The starting design is an 83-residue minibinder that lies with its first helix across a largely hydrophobic patch of its target, a helix-turn-helix transcriptional regulator from Streptococcus. None of these binders has been made or tested, so every structure and every effect on binding is a prediction.

Target sequence: MKQKVVPLFSVHVLDNVALSAGYGNDIWDEYETKEVFTDREYLYDVATWIDGHSMEPVYQDGEVALIREGGFDYDGAVYAIAWNDQLYIKKVYLEEDGYRLVSINDSYPDKFAPAEDNPRIVGKIVGNFMPIEQ

Starting binder sequence: QPSPQQAPIDLLFAIVDFRRRAREVIEGRRGRLSEREREELVRQVSAEVLAEMAPEIEAILGPKGFKSFLELIRANPVRDRAQ

Here is the predicted structure of the unmutated complex.
């Protein structure tokens, strides 16, 4: 009986960077990357970890999120966004005076990032996966 | 005073800003090219843009952050297309 061969694609992830729902992290003085594997090829610009439950069930804690460079383009898409020196993964809605940040998990309240705080979109989330163990 | 998260945020923006600039340059030079010619353009532009941006990126990230930036760029090179 033949073993099924599953193609694996590597993704290099920033090991000590995570998109979060507001956790603070220790001072970051080491930059490390980690090679992880998935069964699908992604076209992405940078990959980072998902930390927390605010985007469940679609984005799970411990998954890799794949970010494609780009600014805001339409309401309700999922972005990586920097605000108040924190990185978030959220659905983003453009409002007259800033961004509304909405969690897929409706147990988490909306956040509002005022334009005066200079919230910055890193890019659009174009994929997510739980790494494959080999 | 920078927060503990500022260095990872700076690294993420360095990566996406580099890729955005490289794509802008590639798009500005696009014409009717063979696949090999397009691959060579991407490599040439990537090297050119990296040389332009590297001093500023290193100044922002410091030497350790710049090493990680280069590692990530090398591991996932700029690609011309993909929708």
């Amino acid at each position: 009986m033949k073993q099924k061969v599953v193609p694996l694609f590597s993704v290099h992830v920033l090991d000590n960077v995570a998109l979060s729902a507001g956790y603070g992290n220790d001072i970051w003085d080491e930059y490390e990357t980690k090679e992880v594997f998935t069964d699908r090829e992604y076209l992405y610009d940078v990959a980072t970890w998902i930390d927390g439950h605010s985007m469940e069930p679609v984005y799970q804690d411990g998954e890799v999120a794949l970010i494609r460079e780009g600014g805001f383009d339409y309401d309700g898409a999922v972005y990586a966004i920097a605000w108040n020196d924190q990185l978030y993964i959220k659905k983003v809605y453009l409002e007259e005076d800033g961004y509304r940040l909405v969690s897929i998990n409706d147990s988490y309240p909306d956040k509002f990032a005022p334009a005066e705080d200079n919230p910055r979109i890193v890019g659009k989330i174009v994929g997510n996966f739980m790494p494959i163990e080999q | 005073q920078p927060s503990p998260q500022q260095a990872p945020i700076d690294l993420l923006f360095a990566i996406v800003d580099f890729r955005r600039r490289a794509r802008e340059v590639i798009e500005g030079r696009r014409g009717r090219l063979s696949e090999r010619e397009r691959e060579e353009l991407v490599r040439q532009v990537s090297a050119e843009v990296l040389a332009e941006m590297a001093p500023e990126i290193e100044a922002i990230l410091g030497p350790k952050g710049f090493k990680s930036f280069l590692e990530l760029i090398r591991a996932n090179p700029v690609r011309d297309r993909a929708q």

In helix 1, binder residues I9, L12, F13, I15 and V16 cover the target's V46, A82, L87, I121 and V122, while the binder's R19 and R23 form salt bridges with target D45. Helix 3 rests against target H12, Y31 and T33, and the loop after it reaches target Y44.

## Position 20, helix 1

What does R20D do? It is predicted to weaken binding and is not kept. The binder's arginine lies against target E69, and aspartate puts a negative charge beside that glutamate. The pose shifts and binder I15 loses contact with target V46. Repulsion is the likely cause, and new salt bridges elsewhere do not make up for it.

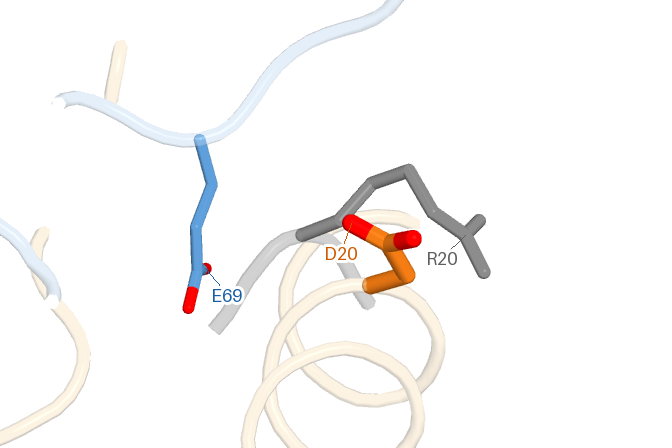
R20D beside target E69, with the old side chain in gray, the new one in orange and the target in blue. In every panel, a dashed line is a polar contact in that particular model; only those that persist from model to model count as bonds in the text.

## Position 76, C-terminal loop

How does N76R fare? Predicted affinity stays about the same, and N76 remains. Arginine, like asparagine, touches target Y44 and hydrogen bonds to its backbone, so the local interaction is preserved.

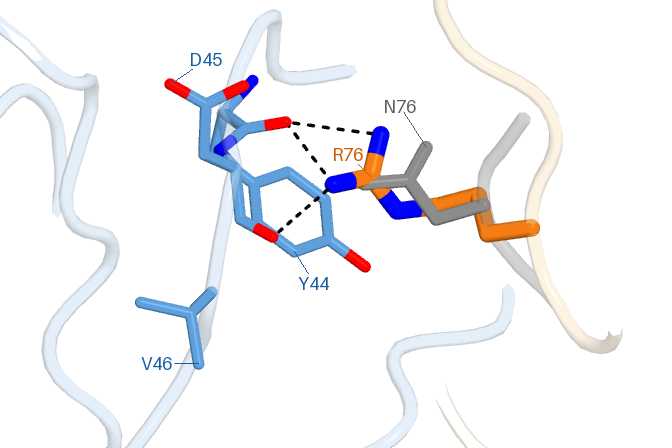
N76R with target Y44, D45 and V46.

## Position 79, C-terminal loop

What follows from R79Q? The variant is neither a better nor a poorer predicted binder and is set aside. Arginine only grazes target E41, Y42 and L43, whereas glutamine rests on L43 and hydrogen bonds to the backbone of target Y42 and Y44. Binder N76 loses its own bond to the Y44 backbone, which may cancel the gain.

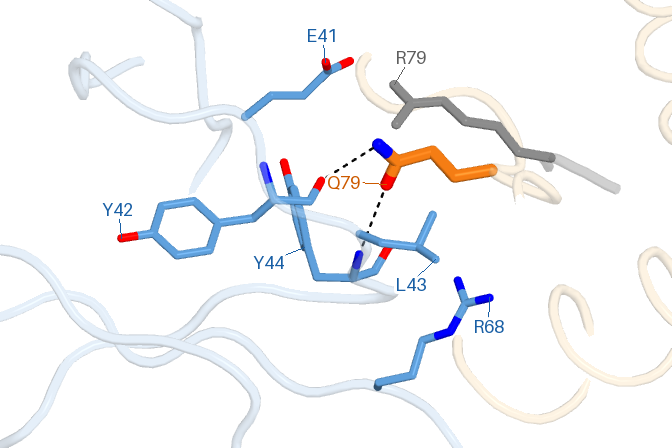
R79Q with target E41, Y42, L43, Y44 and R68.

## Position 81, C-terminal loop

What is the effect of R81Y? It is predicted to strengthen binding, and this variant becomes the best design so far. Arginine hardly reaches target L43. In a shifted pose, tyrosine lies against target L43 and R68 and hydrogen bonds to the backbone of target Y44. An uncharged, largely hydrophobic side chain probably suits this spot better than a positive one, given the leucine and arginine it faces.

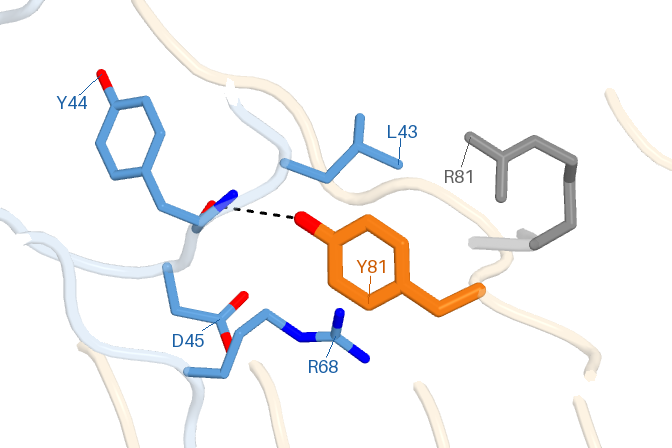
R81Y with target L43, Y44, D45 and R68.

## Position 13, helix 1

With Y81 in place, what does F13I do? Predicted binding changes little, and F13 stays. The phenyl ring spans target A82, R120, I121 and V122, while isoleucine reaches only R120. A new salt bridge between binder D17 and target R120 may offset the lost packing.

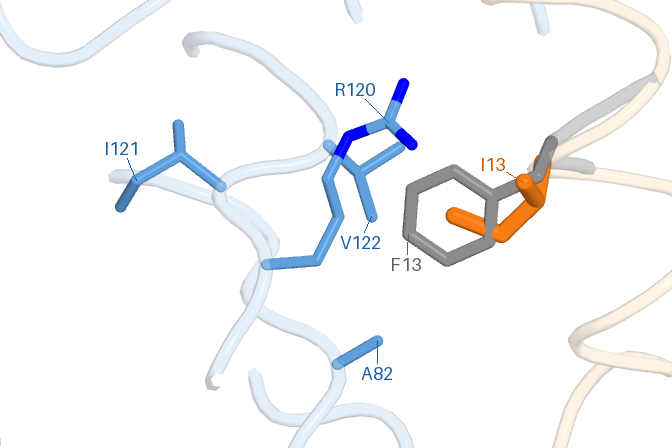
F13I with target A82, R120, I121 and V122.

## Position 15, helix 1

How does the complex respond to I15F? The mutation is predicted to destabilize it and is dropped. Both side chains contact target V46, but with phenylalanine the pose moves: binder L72 leaves target H12 and T33 for L14, and binder N76 loses its hydrogen bond to the backbone of target Y44. The ring may be too bulky to fit without displacing other parts of the interface.

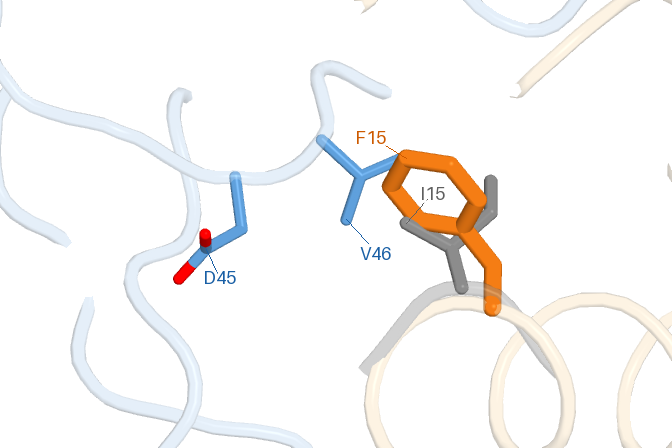
I15F with target D45 and V46.

## Position 71, helix 3

What comes of E71H? Predicted affinity holds roughly level despite a shift in pose, and E71 is retained. Glutamate skims target T33, and histidine skims both H12 and T33, so neither appears to contribute much in these poses.

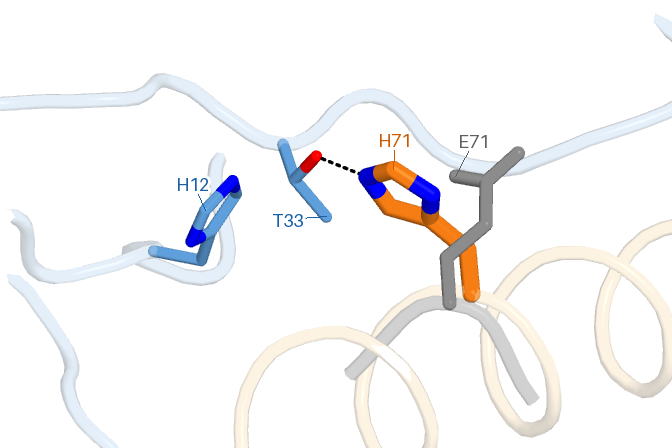
E71H with target H12 and T33.

## Position 4, N-terminal loop

How does P4I compare? It is about as good a predicted binder as the best design so far, which keeps its proline. That proline brushes target D85 and Q86, and isoleucine brushes target T48 and L87 instead. Such glancing contact probably buries too little of the side chain to matter.

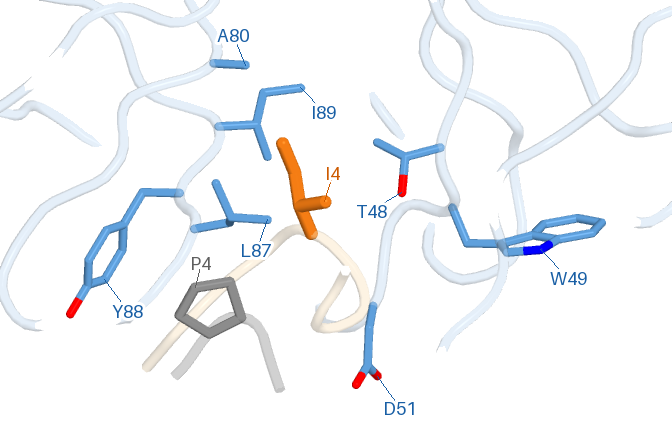
P4I, with the old binder laid onto the new pose, near target residues including T48, W49 and L87.

## Position 16, helix 1

What happens with V16H? Predicted affinity falls sharply, and the mutation is rejected. Valine sits against target E69 and V122, whereas histidine keeps only the E69 contact. Binder L12 now reaches V122 and hydrogen bonds to target D45 appear elsewhere, without rescuing the variant. The likely explanation is that a larger, polar ring fits poorly where a compact hydrophobic side chain meets the target's valine.

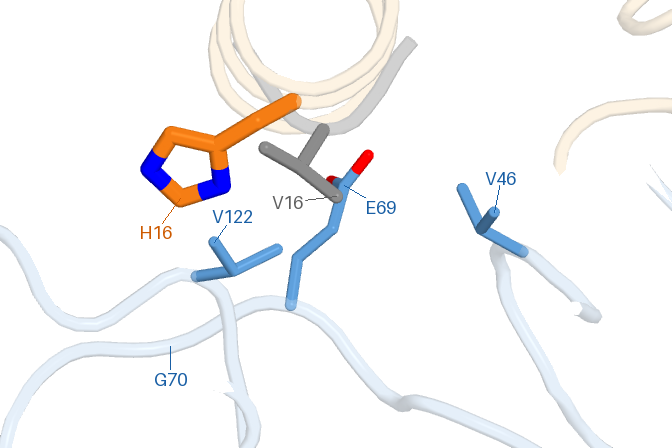
V16H with target V46, E69, G70 and V122.

## Position 81, C-terminal loop, again

Where does Y81L leave the design? Predicted binding is about the same, and Y81 stays. Leucine makes only light contact with target L43 and R68 and lacks tyrosine's hydrogen bond to the backbone of target Y44. This suggests that the advantage over arginine owes more to hydrophobic character, or to removing a positive charge, than to that bond. A new salt bridge from binder R20 to target E69 may also compensate.

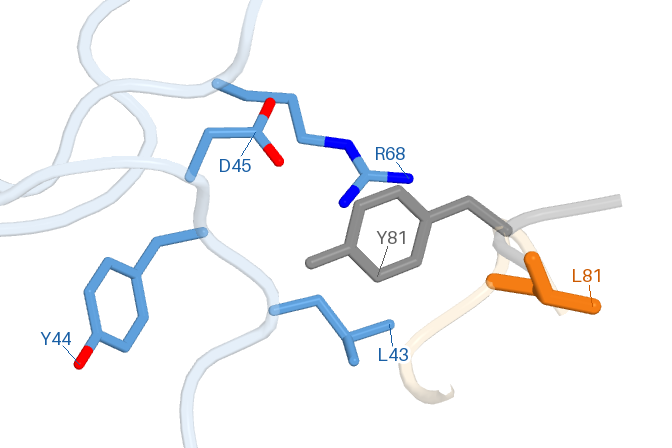
Y81L with target L43, Y44, D45 and R68.

## Position 5, N-terminal loop

What does Q5G do? It leaves predicted affinity essentially unchanged and is not carried forward. Glutamine touches target L19 in the best design so far, and glycine has no lasting contact. In the starting design the same glutamine meets target D85, so this end of the binder seems loosely placed.

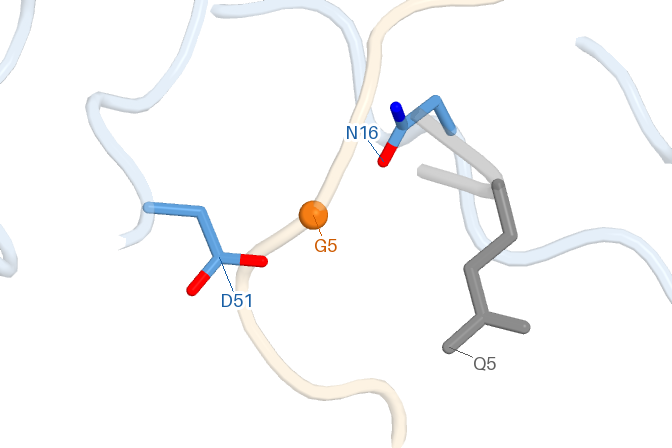
Q5G, with the old binder laid onto the new pose, near target N16 and D51.

## Position 1, N-terminal loop

How does Q1F fare? It is predicted neither to strengthen nor to weaken binding appreciably, so Q1 remains. Neither side chain settles against the target, which presumably leaves the added ring with no surface to cover.

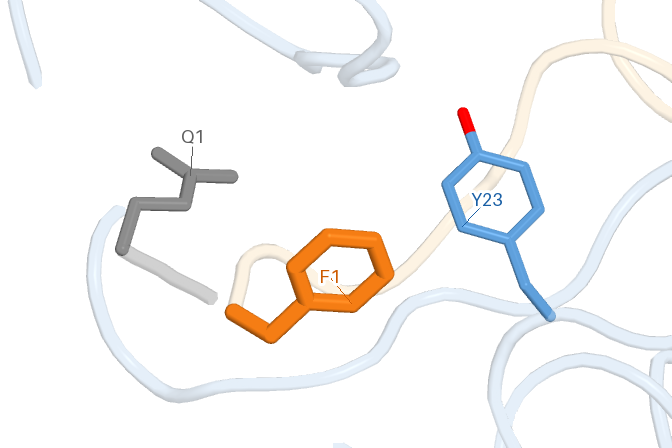
Q1F, with the old binder laid onto the new pose, and target Y23.

## Position 68, helix 3

What follows from S68L? Predicted affinity rises, and the mutation joins R81Y in the best design so far. Serine hydrogen bonds to the backbone of target Y31, and leucine trades that bond for contact with target W28 and E32. The pose shifts, bringing binder P4 against target I27 and binder A7 against both I27 and W28, while binder L11 and L12 part from target Y31 and L14, respectively. Covering the hydrophobic surface around the tryptophan plausibly outweighs these losses.

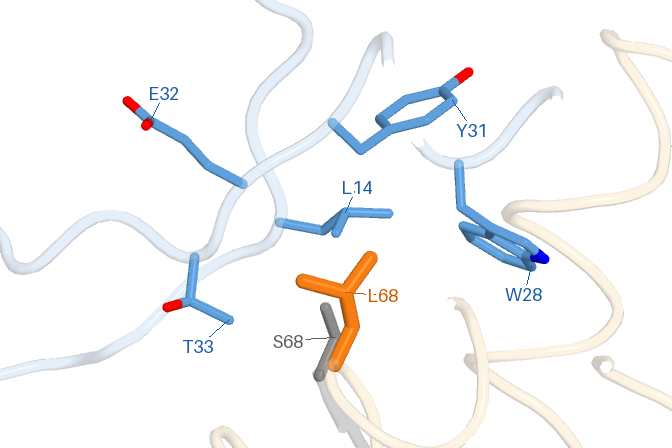
S68L with target L14, W28, Y31, E32 and T33.

## Position 6, helix 1

With L68 and Y81 in place, what is the effect of Q6A? The predicted stability of the complex is much the same, and Q6 stays. Glutamine grazes target D85, and alanine is just as marginal near target Y31, T48, W49 and L87. Neighbouring binder residues exchange contacts with target I27 and W28 for others with W49 and N16, apparently an even trade.

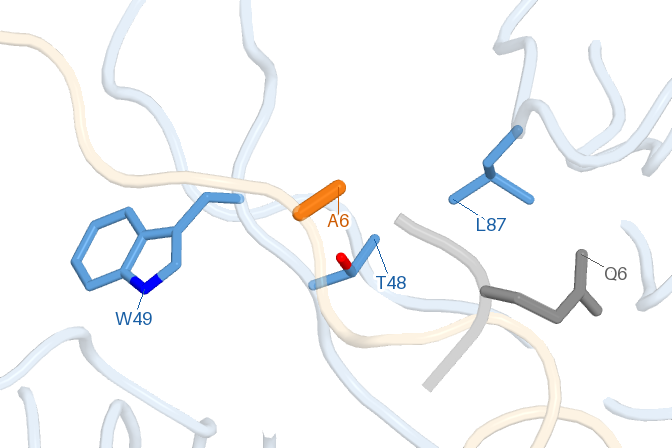
Q6A, with the old binder laid onto the new pose, near target T48, W49 and L87.

## Position 61, helix 2

What comes of L61F? The variant is a comparable predicted binder and is not adopted. Either residue lies against target W28 and hydrogen bonds to it through the binder's backbone, an interaction that needs no particular side chain. The larger ring seems to add little.

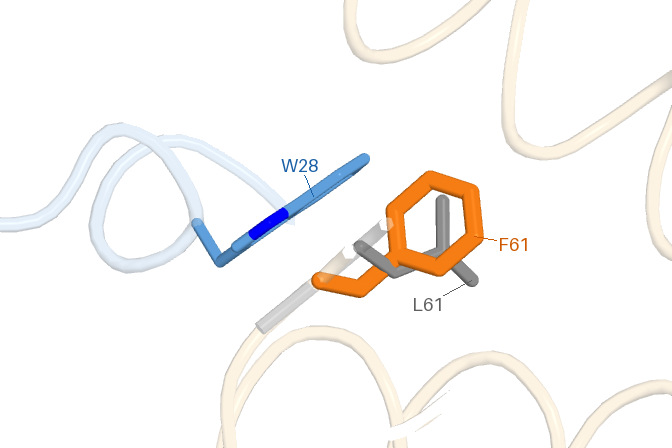
L61F beside target W28.

## Position 76, C-terminal loop, again

How does N76T compare? Predicted affinity hardly moves, and asparagine is kept. Threonine still touches target Y44 and hydrogen bonds to it, though no longer to its backbone. Asparagine, arginine and threonine all engage Y44, which may be why they perform alike.

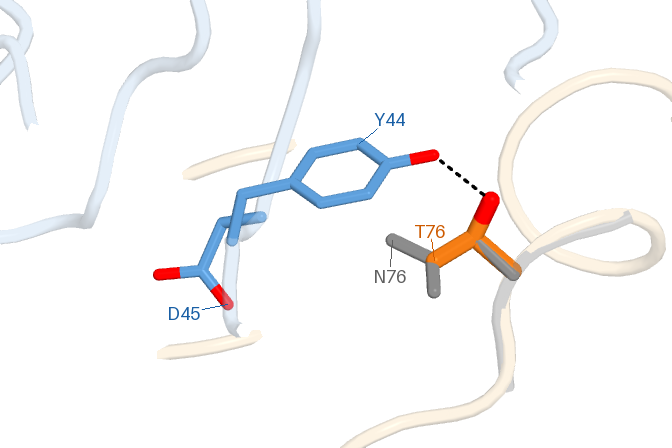
N76T with target Y44 and D45.

## Position 75, helix 3

What happens with A75L? It is predicted neither to stabilize nor to destabilize the complex noticeably, and A75 remains. Both side chains rest on target H12. The extra bulk finds no new partner, and binder L72 loses touch with target V13.

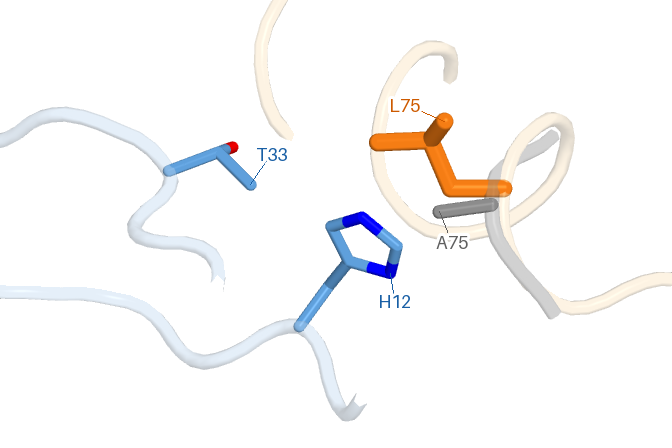
A75L with target H12 and T33.

## Position 20, helix 1, again

What does R20Y do? Predicted binding stays level, so R20 is retained. Tyrosine lies against target E69 just as arginine does. The positive charge therefore looks dispensable, which supports the idea that R20D suffers from adding a negative one.

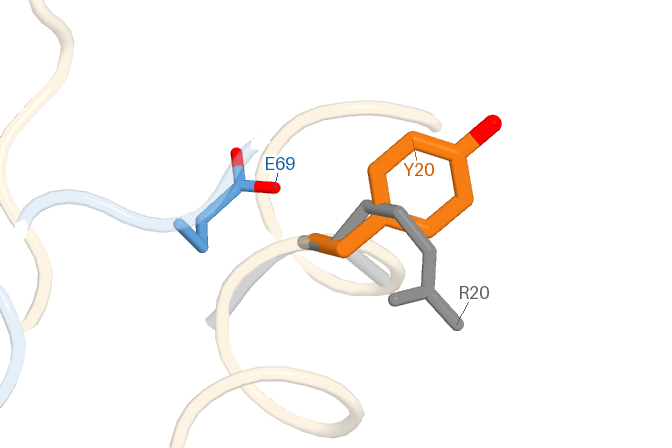
R20Y beside target E69.

## The best design and what the target wants

The best design overall carries R81Y and S68L and is a far better predicted binder than the start, with a confidently modelled interface.

Its sequence is: QPSPQQAPIDLLFAIVDFRRRAREVIEGRRGRLSEREREELVRQVSAEVLAEMAPEIEAILGPKGFKLFLELIRANPVRDYAQ

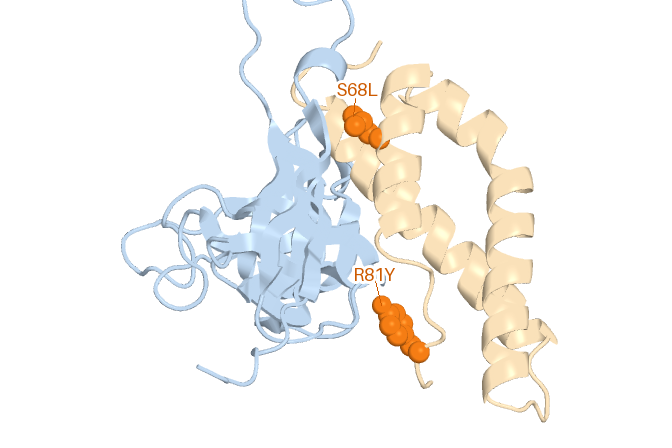
The whole final complex, with the target in pale blue, the binder in pale orange and the side chains changed by S68L and R81Y as orange spheres.

The predictions favor a hydrophobic face on helix 1, with binder I9, L12, F13, I15 and V16 over target V46, A82, L87 and V122. Compact aliphatic side chains appear to suit positions 15 and 16, where phenylalanine and especially histidine, respectively, lower predicted affinity. Position 13 accepts either phenylalanine or isoleucine. Beside this face, binder R19 and R23 pair with the target's acidic D45, and R23 also with E69, although neither arginine is varied here. Position 20 takes arginine or tyrosine, but a negative charge there is best avoided.

On the flanks, the predictions favor leucine over serine at binder position 68, against target W28, and tyrosine or leucine over arginine at position 81, near target L43 and R68. Position 76 accepts several side chains that can hydrogen bond to target Y44. The mutations tried near the binder's N-terminus and at positions 61, 71, 75 and 79 make little predicted difference.